Nonpolar side chains, exposed backbone and charged groups lie close together at this site on the Arthrobacter protein GlcG. A binder must cover leucines, prolines and a methionine while accommodating glycine-containing loops and nearby lysine and arginine, whose polar groups are costly to strip of water.

Target sequence: MYERPTLSHEAASGIMQAVLGSTHHQNGAPAGVACAIVGSLGELIAFGAQDGCGALPRKLASRKAYTSLILRRTTTEVKAAVDAGQIDMDRLNDPELAPMPGGAPLLVDGVIVGAIGISGLPPADDAAIAEEAAAAFNVTTTGSAASQTMQ

Starting minibinder, 64 residues: SEMIDAVDSMDSEEMQRSIEALLDAGQIDFDDLYDENGQFVGSLSEEELRAAFKEILRRRAARQ

A model of the two together, with the target as the first chain:
């Protein structure tokens, strides 16, 4: 019996810890960001927030991850598509979506296995953190053993 | 308005929870979560957030 490709809790936790451990203000204080990682079914696998992170970024990090998973692209790209009239958020009618920069899909061999969401910084910074973390994950798993857990 | 005047007594947590509630109720949209400089309101200082939240409320009132 086969299961759909999934992101392990170990991999998700590792990505989250790397993001939260390396994201700081210019003066070395934590930036106050939230990081959420969802699996291929949209289930929350990992969540963490730095000290100083407010209520709104805590809520939006998981929604950005979910949005990136469901719409199969970065939420920077989703935002651009919404602004261009190519996506109508009201017609989608999903209260969990957040078309805001800071979400990116996590892929193994071109297959989306999850997504990361980052919130708490200016939009370009949230996006850069999410997309850099996803790119690092992508490079590590290209043609690697990560796909073997799916059999 | 009375709601806008009440913002002066809110702290950052109260303002962020209020913005979240308005978003969840469909009374504002995601474009409202960026200030005039394109900064996410959740990353602003308390004083900057207060100004941004008043502007959110003014825009919402104008749409009604």
């Amino acid at each position: 019996m086969y299961e759909r490709p999934t992101l392990s809790h170990e991999a998700a936790s590792g990505i989250m810890q790397a993001v939260l451990g390396s994201t700081h203000h210019q003066n070395g204080a934590p930036a106050g960001v939230a990081c959420a990682i969802v699996g291929s079914l949209g289930e929350l696998i990992a969540f963490g927030a730095q000290d100083g992170c407010g209520a709104l970024p805590r809520k939006l990090a998981s929604r950005k991850a979910y949005t990136s998973l469901i719409l199969r692209r970065t939420t920077t790209e989703v935002k651009a598509a919404v602004d261009a009239g190519q996506i109508d958020m009201d017609r989608l009618n999903d209260p969990e979506l957040a078309p805001m920069p800071g979400g990116a899909p996590l892929l193994v061999d071109g297959v989306i296995v999850g997504a990361i969401g980052i919130s708490g910084l200016p939009p370009a910074d949230d996006a850069a953190i999410a997309e850099e973390a996803a790119a690092a994950f992508n490079v590590t798993t290209t043609g690697s053993a990560a796909s073997q857990t799916m059999q | 308005s009375e709601m806008i005047d009440a913002v002066d007594s809110m702290d950052s947590e109260e303002m962020q929870r209020s913005i979240e509630a308005l978003l969840d109720a469909g009374q504002i949209d995601f474009d409202d979560l960026y200030d005039e400089n394109g900064q996410f309101v959740g990353s602003l200082s308390e004083e900057e957030l207060r100004a941004a939240f008043k502007e959110i409320l003014r825009r919402r009132a104008a749409r009604q």

All structures and changes in binding described here were computed, not measured. Initially, the binder's second helix placed Gln16 against target Gly54 to Leu56, and Glu20 and Asp24 against the basic pair of target Lys59 and Arg63. In the following binder loop, Phe30, Leu33, Tyr34 and Phe40 gathered around target Met100. Each variant was built from and compared with the incumbent, the best design up to that point.

Relative to the starting design, p.Ser12Arg, p.Gln16His and p.Ser45Pro together made a better predicted binder, which became the incumbent. Neither serine had engaged the target steadily. Helical Arg12 now hydrogen-bonded to the backbone of target Gly52, and both it and loop residue Pro45 touched target Pro30. His16 added target Pro57 and kept the glutamine's backbone hydrogen bond to Leu56, though not to Ala55. Broader coverage probably helped, but no single substitution could be credited.

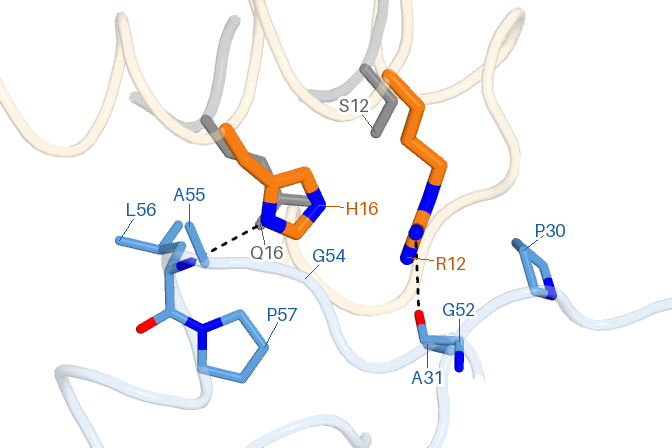
Binder substitutions p.Gln16His and p.Ser12Arg, with old side chains in gray, new ones in orange, and target residues including Pro30, Gly52 and Leu56 in blue. Dashes in these pictures mark polar contacts in a single prediction; the text follows the consensus of the predictions, so the two can differ.

The loop substitutions p.Phe30Met and p.Asp31Val were evaluated together. This binder was predicted to bind far more weakly than the incumbent and could not be placed reliably on the target. Phe30 had rested against target Arg63 and Ala98 to Met100, while Asp31 had formed a salt bridge with target Lys79. Losing the flat ring, the charge or both may have been responsible.

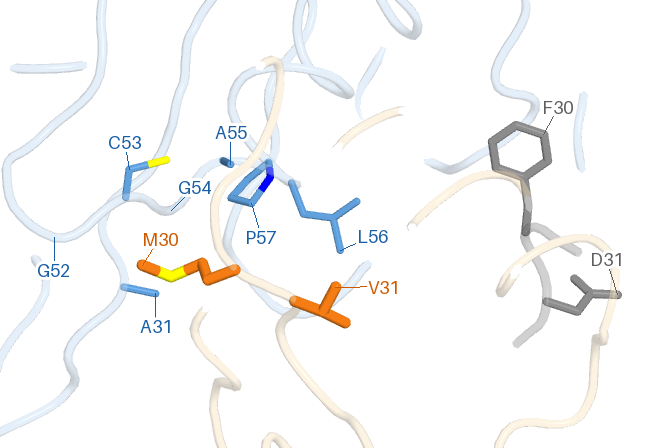
The p.Phe30Met and p.Asp31Val variant overlaid on the incumbent's pose, with target Ala31 and Gly52 to Pro57.

The p.Arg12Gln, p.His16Lys and p.Asp31Arg variant was predicted to bind the target much worse, with no dependable bound arrangement. It replaced the binder's hydrogen-bonding partners for target Gly52 and Leu56 and reversed the charge facing target Lys79. Repulsion from that lysine was plausible, despite the nearby target Asp83, but could not be separated from the helix changes.

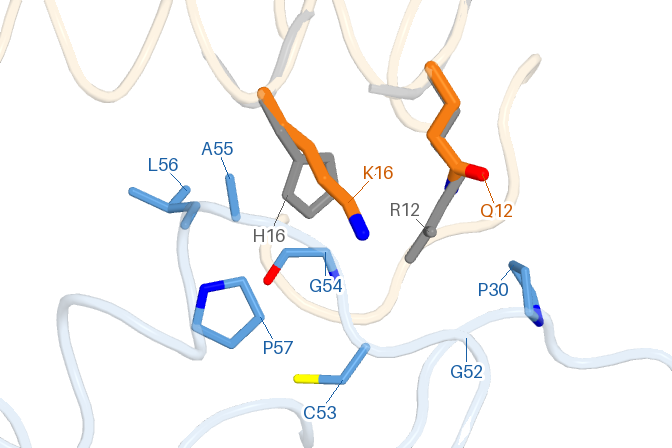
Binder p.His16Lys and p.Arg12Gln overlaid on the incumbent's pose, with target Pro30 and Gly52 to Pro57.

Introducing p.Tyr34Phe and p.Phe40Leu into the binder loop produced far looser predicted binding than the incumbent's, and the bound geometry was uncertain. Tyr34 had lain against target Met100 and Pro123, and Phe40 against target Leu56, Pro57, Leu60, Met100 and Gly120. The pair removed a hydroxyl and a well-surrounded aromatic ring, and this variant alone could not apportion the loss.

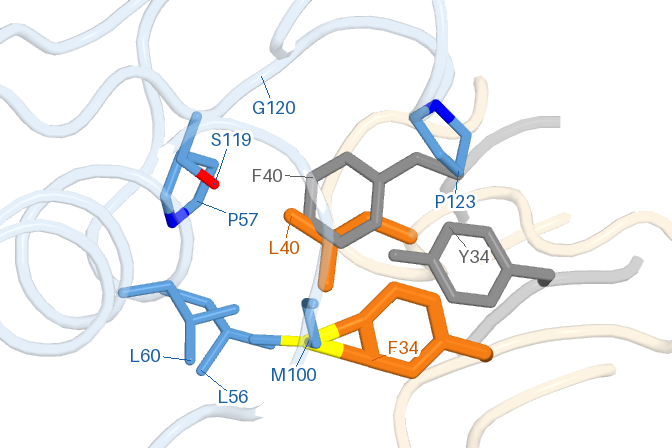
Binder p.Phe40Leu and p.Tyr34Phe with target Leu56, Leu60, Met100 and Pro123.

Relative to the incumbent, p.Phe30His and p.Ser43Trp made a better predicted binder, and both loop substitutions were carried forward. His30 preserved the contact with target Ala98 to Met100 but gave up Arg63. Where Ser43 had touched only target Leu121, Trp43 also reached Pro122. The indole may have buried more nonpolar surface while histidine still supplied a flat ring, although neither change was tested alone.

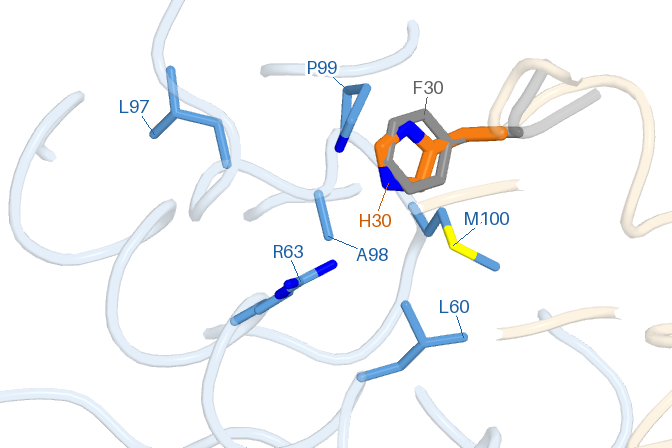
Binder p.Phe30His with target Arg63, Ala98, Pro99 and Met100.

Evaluated alone, p.Phe40Leu gave a binder expected to bind far more weakly than the incumbent. No trustworthy complex emerged, so the leucine's contacts could not be assigned. This variant isolated the importance of binder Phe40. Leucine is also hydrophobic, which suggested that spanning target Leu56, Pro57, Leu60, Met100 and Gly120 depended on the size and flat shape of the ring.

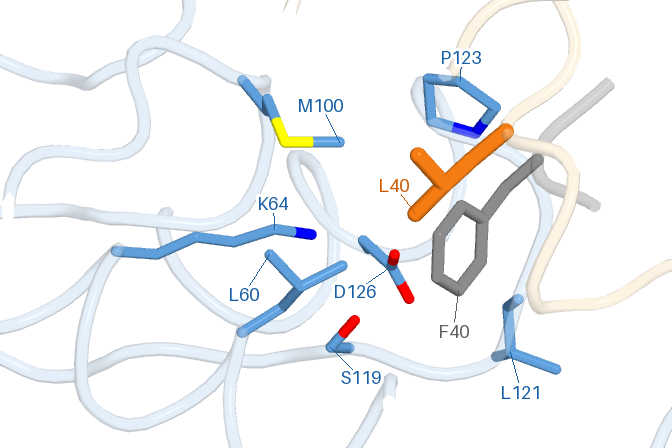
Binder p.Phe40Leu with target Leu60, Met100, Ser119 and Leu121.

The p.Glu20Ile variant was predicted to bind the target better and became the incumbent. Helical Glu20 had formed a salt bridge with target Lys59. Isoleucine gave up that pairing but still lay against the lysine and added target Ala55 and Leu56. Elsewhere, binder Glu13 and His16 gained hydrogen bonds to the Ala55 backbone, and binder Trp43 reached target Gly120. Nonpolar packing and a better-seated helix apparently outweighed the ion pair.

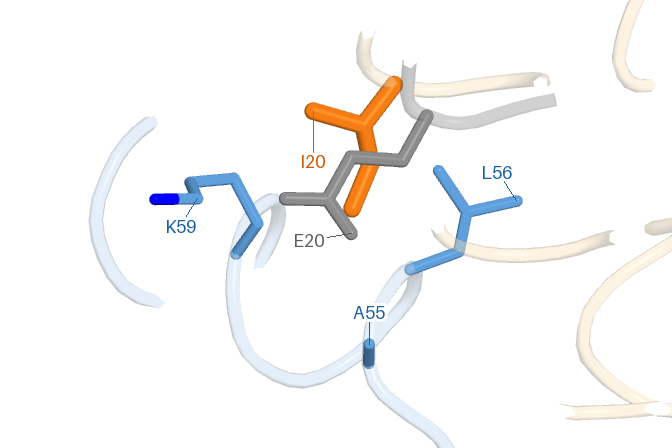
Binder p.Glu20Ile with target Ala55, Leu56 and Lys59.

Compared with the incumbent, p.Arg12His, p.His16Leu and p.Leu33Arg produced much looser modelled binding, without a reliable placement. Arg12 had hydrogen-bonded to the target backbone at Gly52, and His16 at Ala55 and Leu56, a role that a leucine side chain cannot fill. Arginine also introduced a charge where Leu33 had touched target Met100. Any of these changes could have contributed.

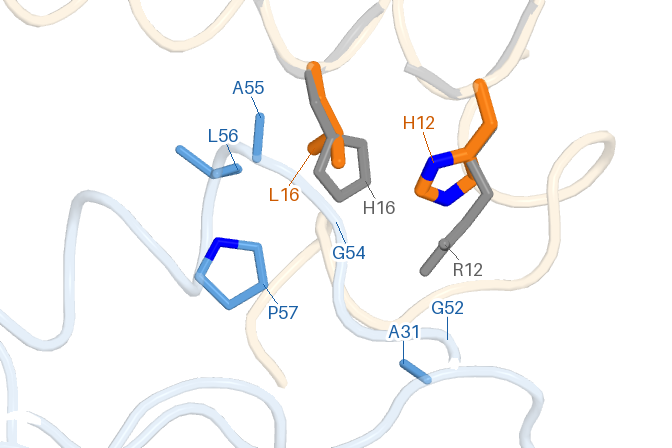
Binder p.His16Leu and p.Arg12His overlaid on the incumbent's pose, with target Gly52 and Gly54 to Pro57.

Relative to the incumbent, p.Pro45Ala made a roughly equivalent predicted binder and was not retained. Alanine met target Pro30 just as proline had. A small nonpolar side chain therefore seemed sufficient at this loop position, with little apparent benefit from proline's ring or its restraint on the backbone.

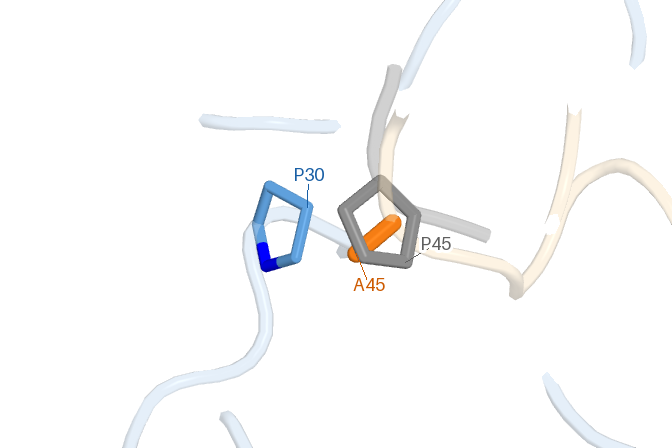
Binder p.Pro45Ala with target Pro30.

The substitutions p.Glu14Gln, p.His16Gln and p.Phe40Leu were evaluated together, and computed binding was far weaker than the incumbent's. Binder position 14 had no persistent contact in either form. Gln16 kept the backbone hydrogen bonds but no longer packed against target Ala55 or Pro57, and binder Glu13 lost its bond to Ala55. Of the phenylalanine's target partners, Leu40 retained only Leu60. That retreat fitted the result for p.Phe40Leu alone, though the helix changes may have added to the loss.

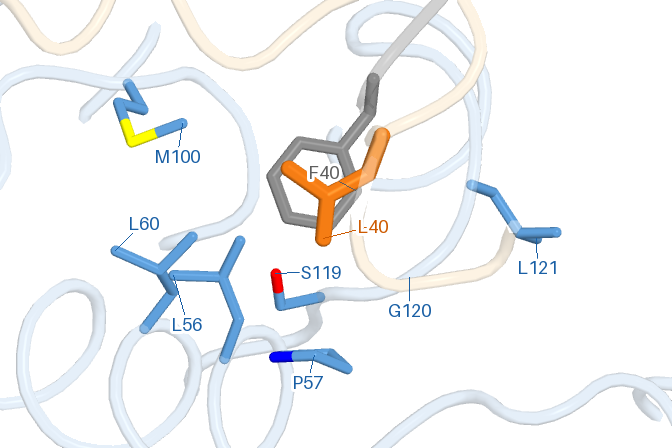
Binder p.Phe40Leu with target Leu56, Pro57, Leu60, Met100 and Gly120.

The p.Arg12Phe and p.Tyr34Gly variant was predicted to bind the target worse than the incumbent. Phe12 exchanged the hydrogen bond to target Gly52 for packing against Gly54, while Gly34 lost the tyrosine's hold on target Met100 and Pro123. Binder His16 also lost its bond to target Ala55. The new contact apparently did not offset these losses, and glycine may have loosened the loop.

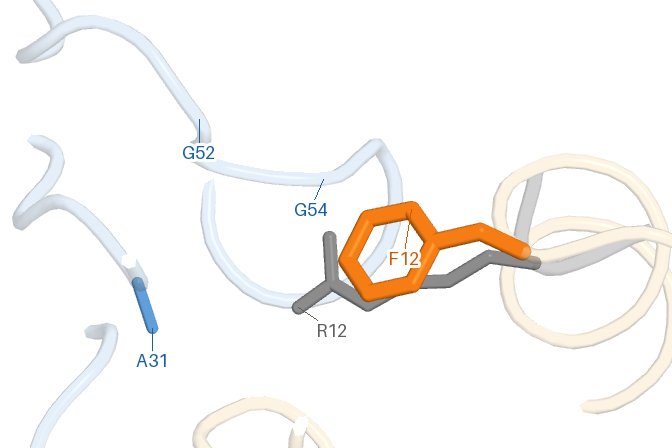
Binder p.Arg12Phe with target Ala31, Gly52 and Gly54.

In the binder helix, p.Asp24Glu produced predicted binding about equivalent to the incumbent's, and aspartate was kept. Both acids formed a salt bridge with target Arg63. The long, flexible arginine presumably accommodated the extra methylene, so the exact reach of the carboxylate mattered little.

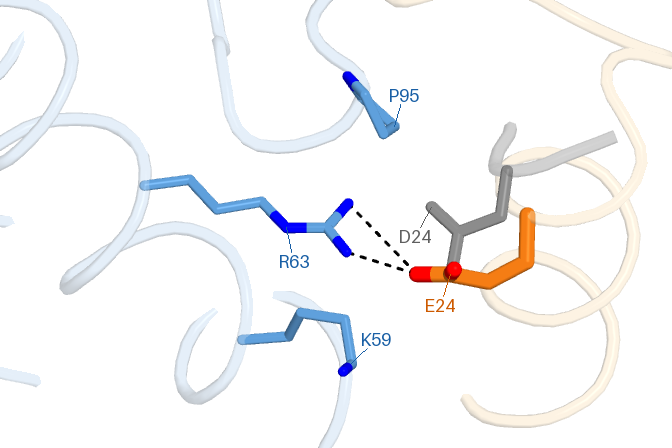
Binder p.Asp24Glu with target Lys59, Arg63 and Pro95.

Relative to the incumbent, p.Ile19Leu and p.Gln39Met made a comparable predicted binder, and neither was adopted. Helical position 19 still touched target Leu56, and loop position 39 still touched target Pro122. Binder Leu33 gained a contact with target Leu56 without evident benefit. Both positions appeared to tolerate a replacement of similar size, at least in combination.

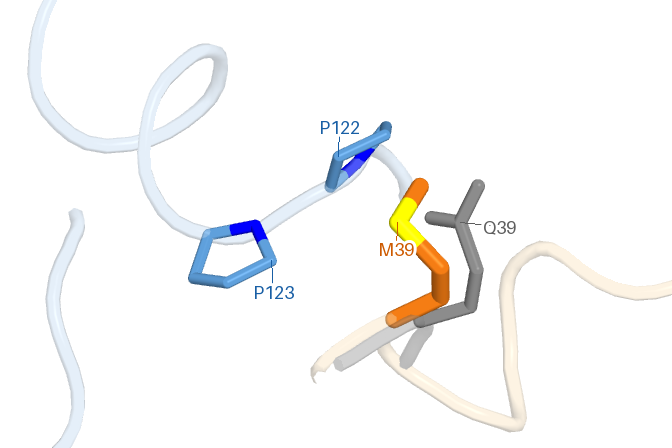
Binder p.Gln39Met with target Pro122 and Pro123.

Evaluation of p.Arg12Lys, p.His16Tyr and p.Leu33Tyr gave much weaker predicted binding than the incumbent's and no credible docked structure. Lysine kept the charge but not the guanidinium of the residue bonded to target Gly52. The tyrosines added bulk where His16 had fitted against target Gly54 to Pro57 and Leu33 against target Met100. Crowding was possible, but no contacts were available to confirm it.

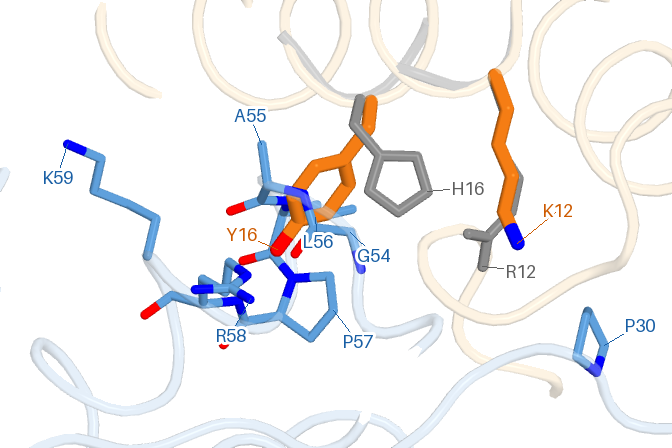
Binder p.His16Tyr and p.Arg12Lys overlaid on the incumbent's pose, with target Pro30 and Gly54 to Lys59.

The p.Arg12Met, p.Glu13Asp and p.Leu33Arg variant was expected to bind the target far worse, and its position remained unresolved. Methionine lacked the side-chain donors of Arg12, the partner of target Gly52, and aspartate may have been too short to replace Glu13 at the target Ala55 backbone. Arginine in place of the leucine beside target Met100 again accompanied a large loss, but was never tested alone.

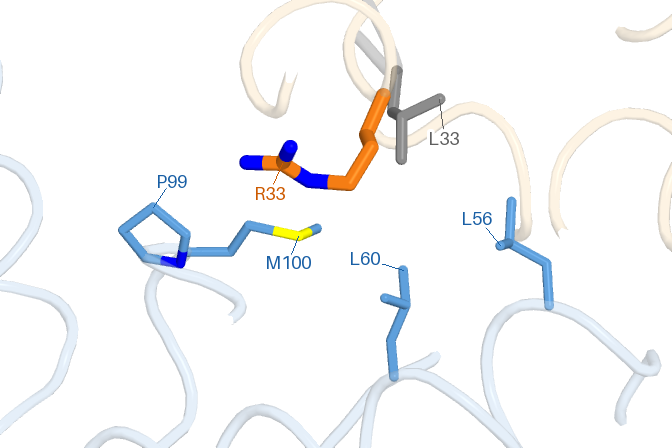
Binder p.Leu33Arg with target Leu56, Leu60, Pro99 and Met100.

Compared with the incumbent, p.Glu13Arg and p.Leu23Phe in the binder helix produced far looser computed binding. Arg13 lost the glutamate's contact with target Gly54 and its hydrogen bond to Ala55. Leu23 had only grazed target Leu56, whereas Phe23 met Leu60. Binder Leu33 also gained target Leu60, and binder Asp24 paired with target Lys59, but binder His16 and His30 lost packing against target Ala55 and Ala98, respectively. The pattern suggested an unfavorable shift in seating, which either substitution could have caused.

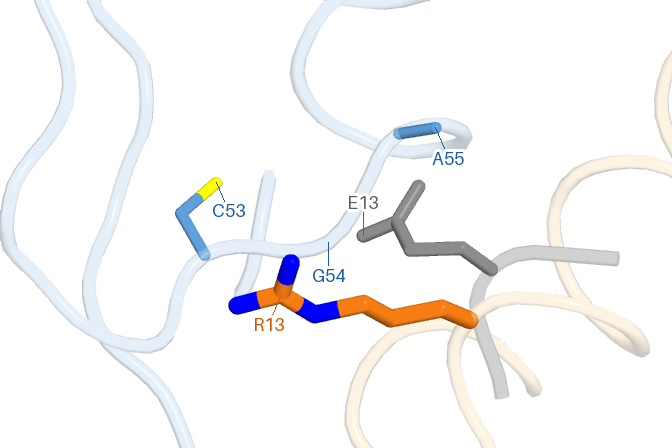
Binder p.Glu13Arg with target Cys53, Gly54 and Ala55.

The best design overall carried p.Ser12Arg, p.Gln16His, p.Glu20Ile, p.Phe30His, p.Ser43Trp and p.Ser45Pro. It was predicted to bind far better than the starting design, and its interface was modelled with confidence.

Final sequence: SEMIDAVDSMDREEMHRSIIALLDAGQIDHDDLYDENGQFVGWLPEEELRAAFKEILRRRAARQ

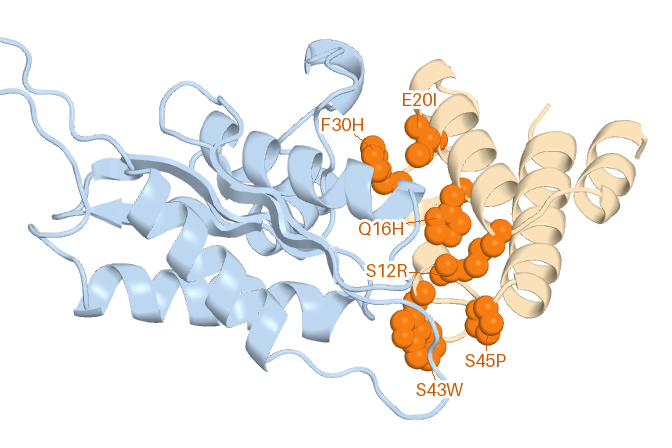
The whole final complex, with the target in pale blue, the binder in pale orange, and side chains that differ from the start as orange spheres.

The predictions favored a binder whose helix followed the target's backbone from Gly52 to Pro57, with hydrogen bonds from Arg12, Glu13 and His16 and aliphatic side chains at positions 19 and 20 against target Leu56. In the binder loop they favored Phe40 among target Leu56, Leu60 and Met100, with His30, Leu33 and Tyr34 around that methionine and Trp43 over target Gly120 and Leu121. Acids at binder positions 24 and 31 complemented target Arg63 and Lys79. The firmest preferences, isolated by single substitutions, were phenylalanine over leucine at position 40 and isoleucine over glutamate at 20, while positions 19, 24, 39 and 45 accepted modest changes. On the less direct evidence of combined substitutions, the predictions disfavored disturbing the helix's hydrogen-bonding residues, removing the acid at 31, placing arginine or tyrosine at 33, and stripping the ring from 34.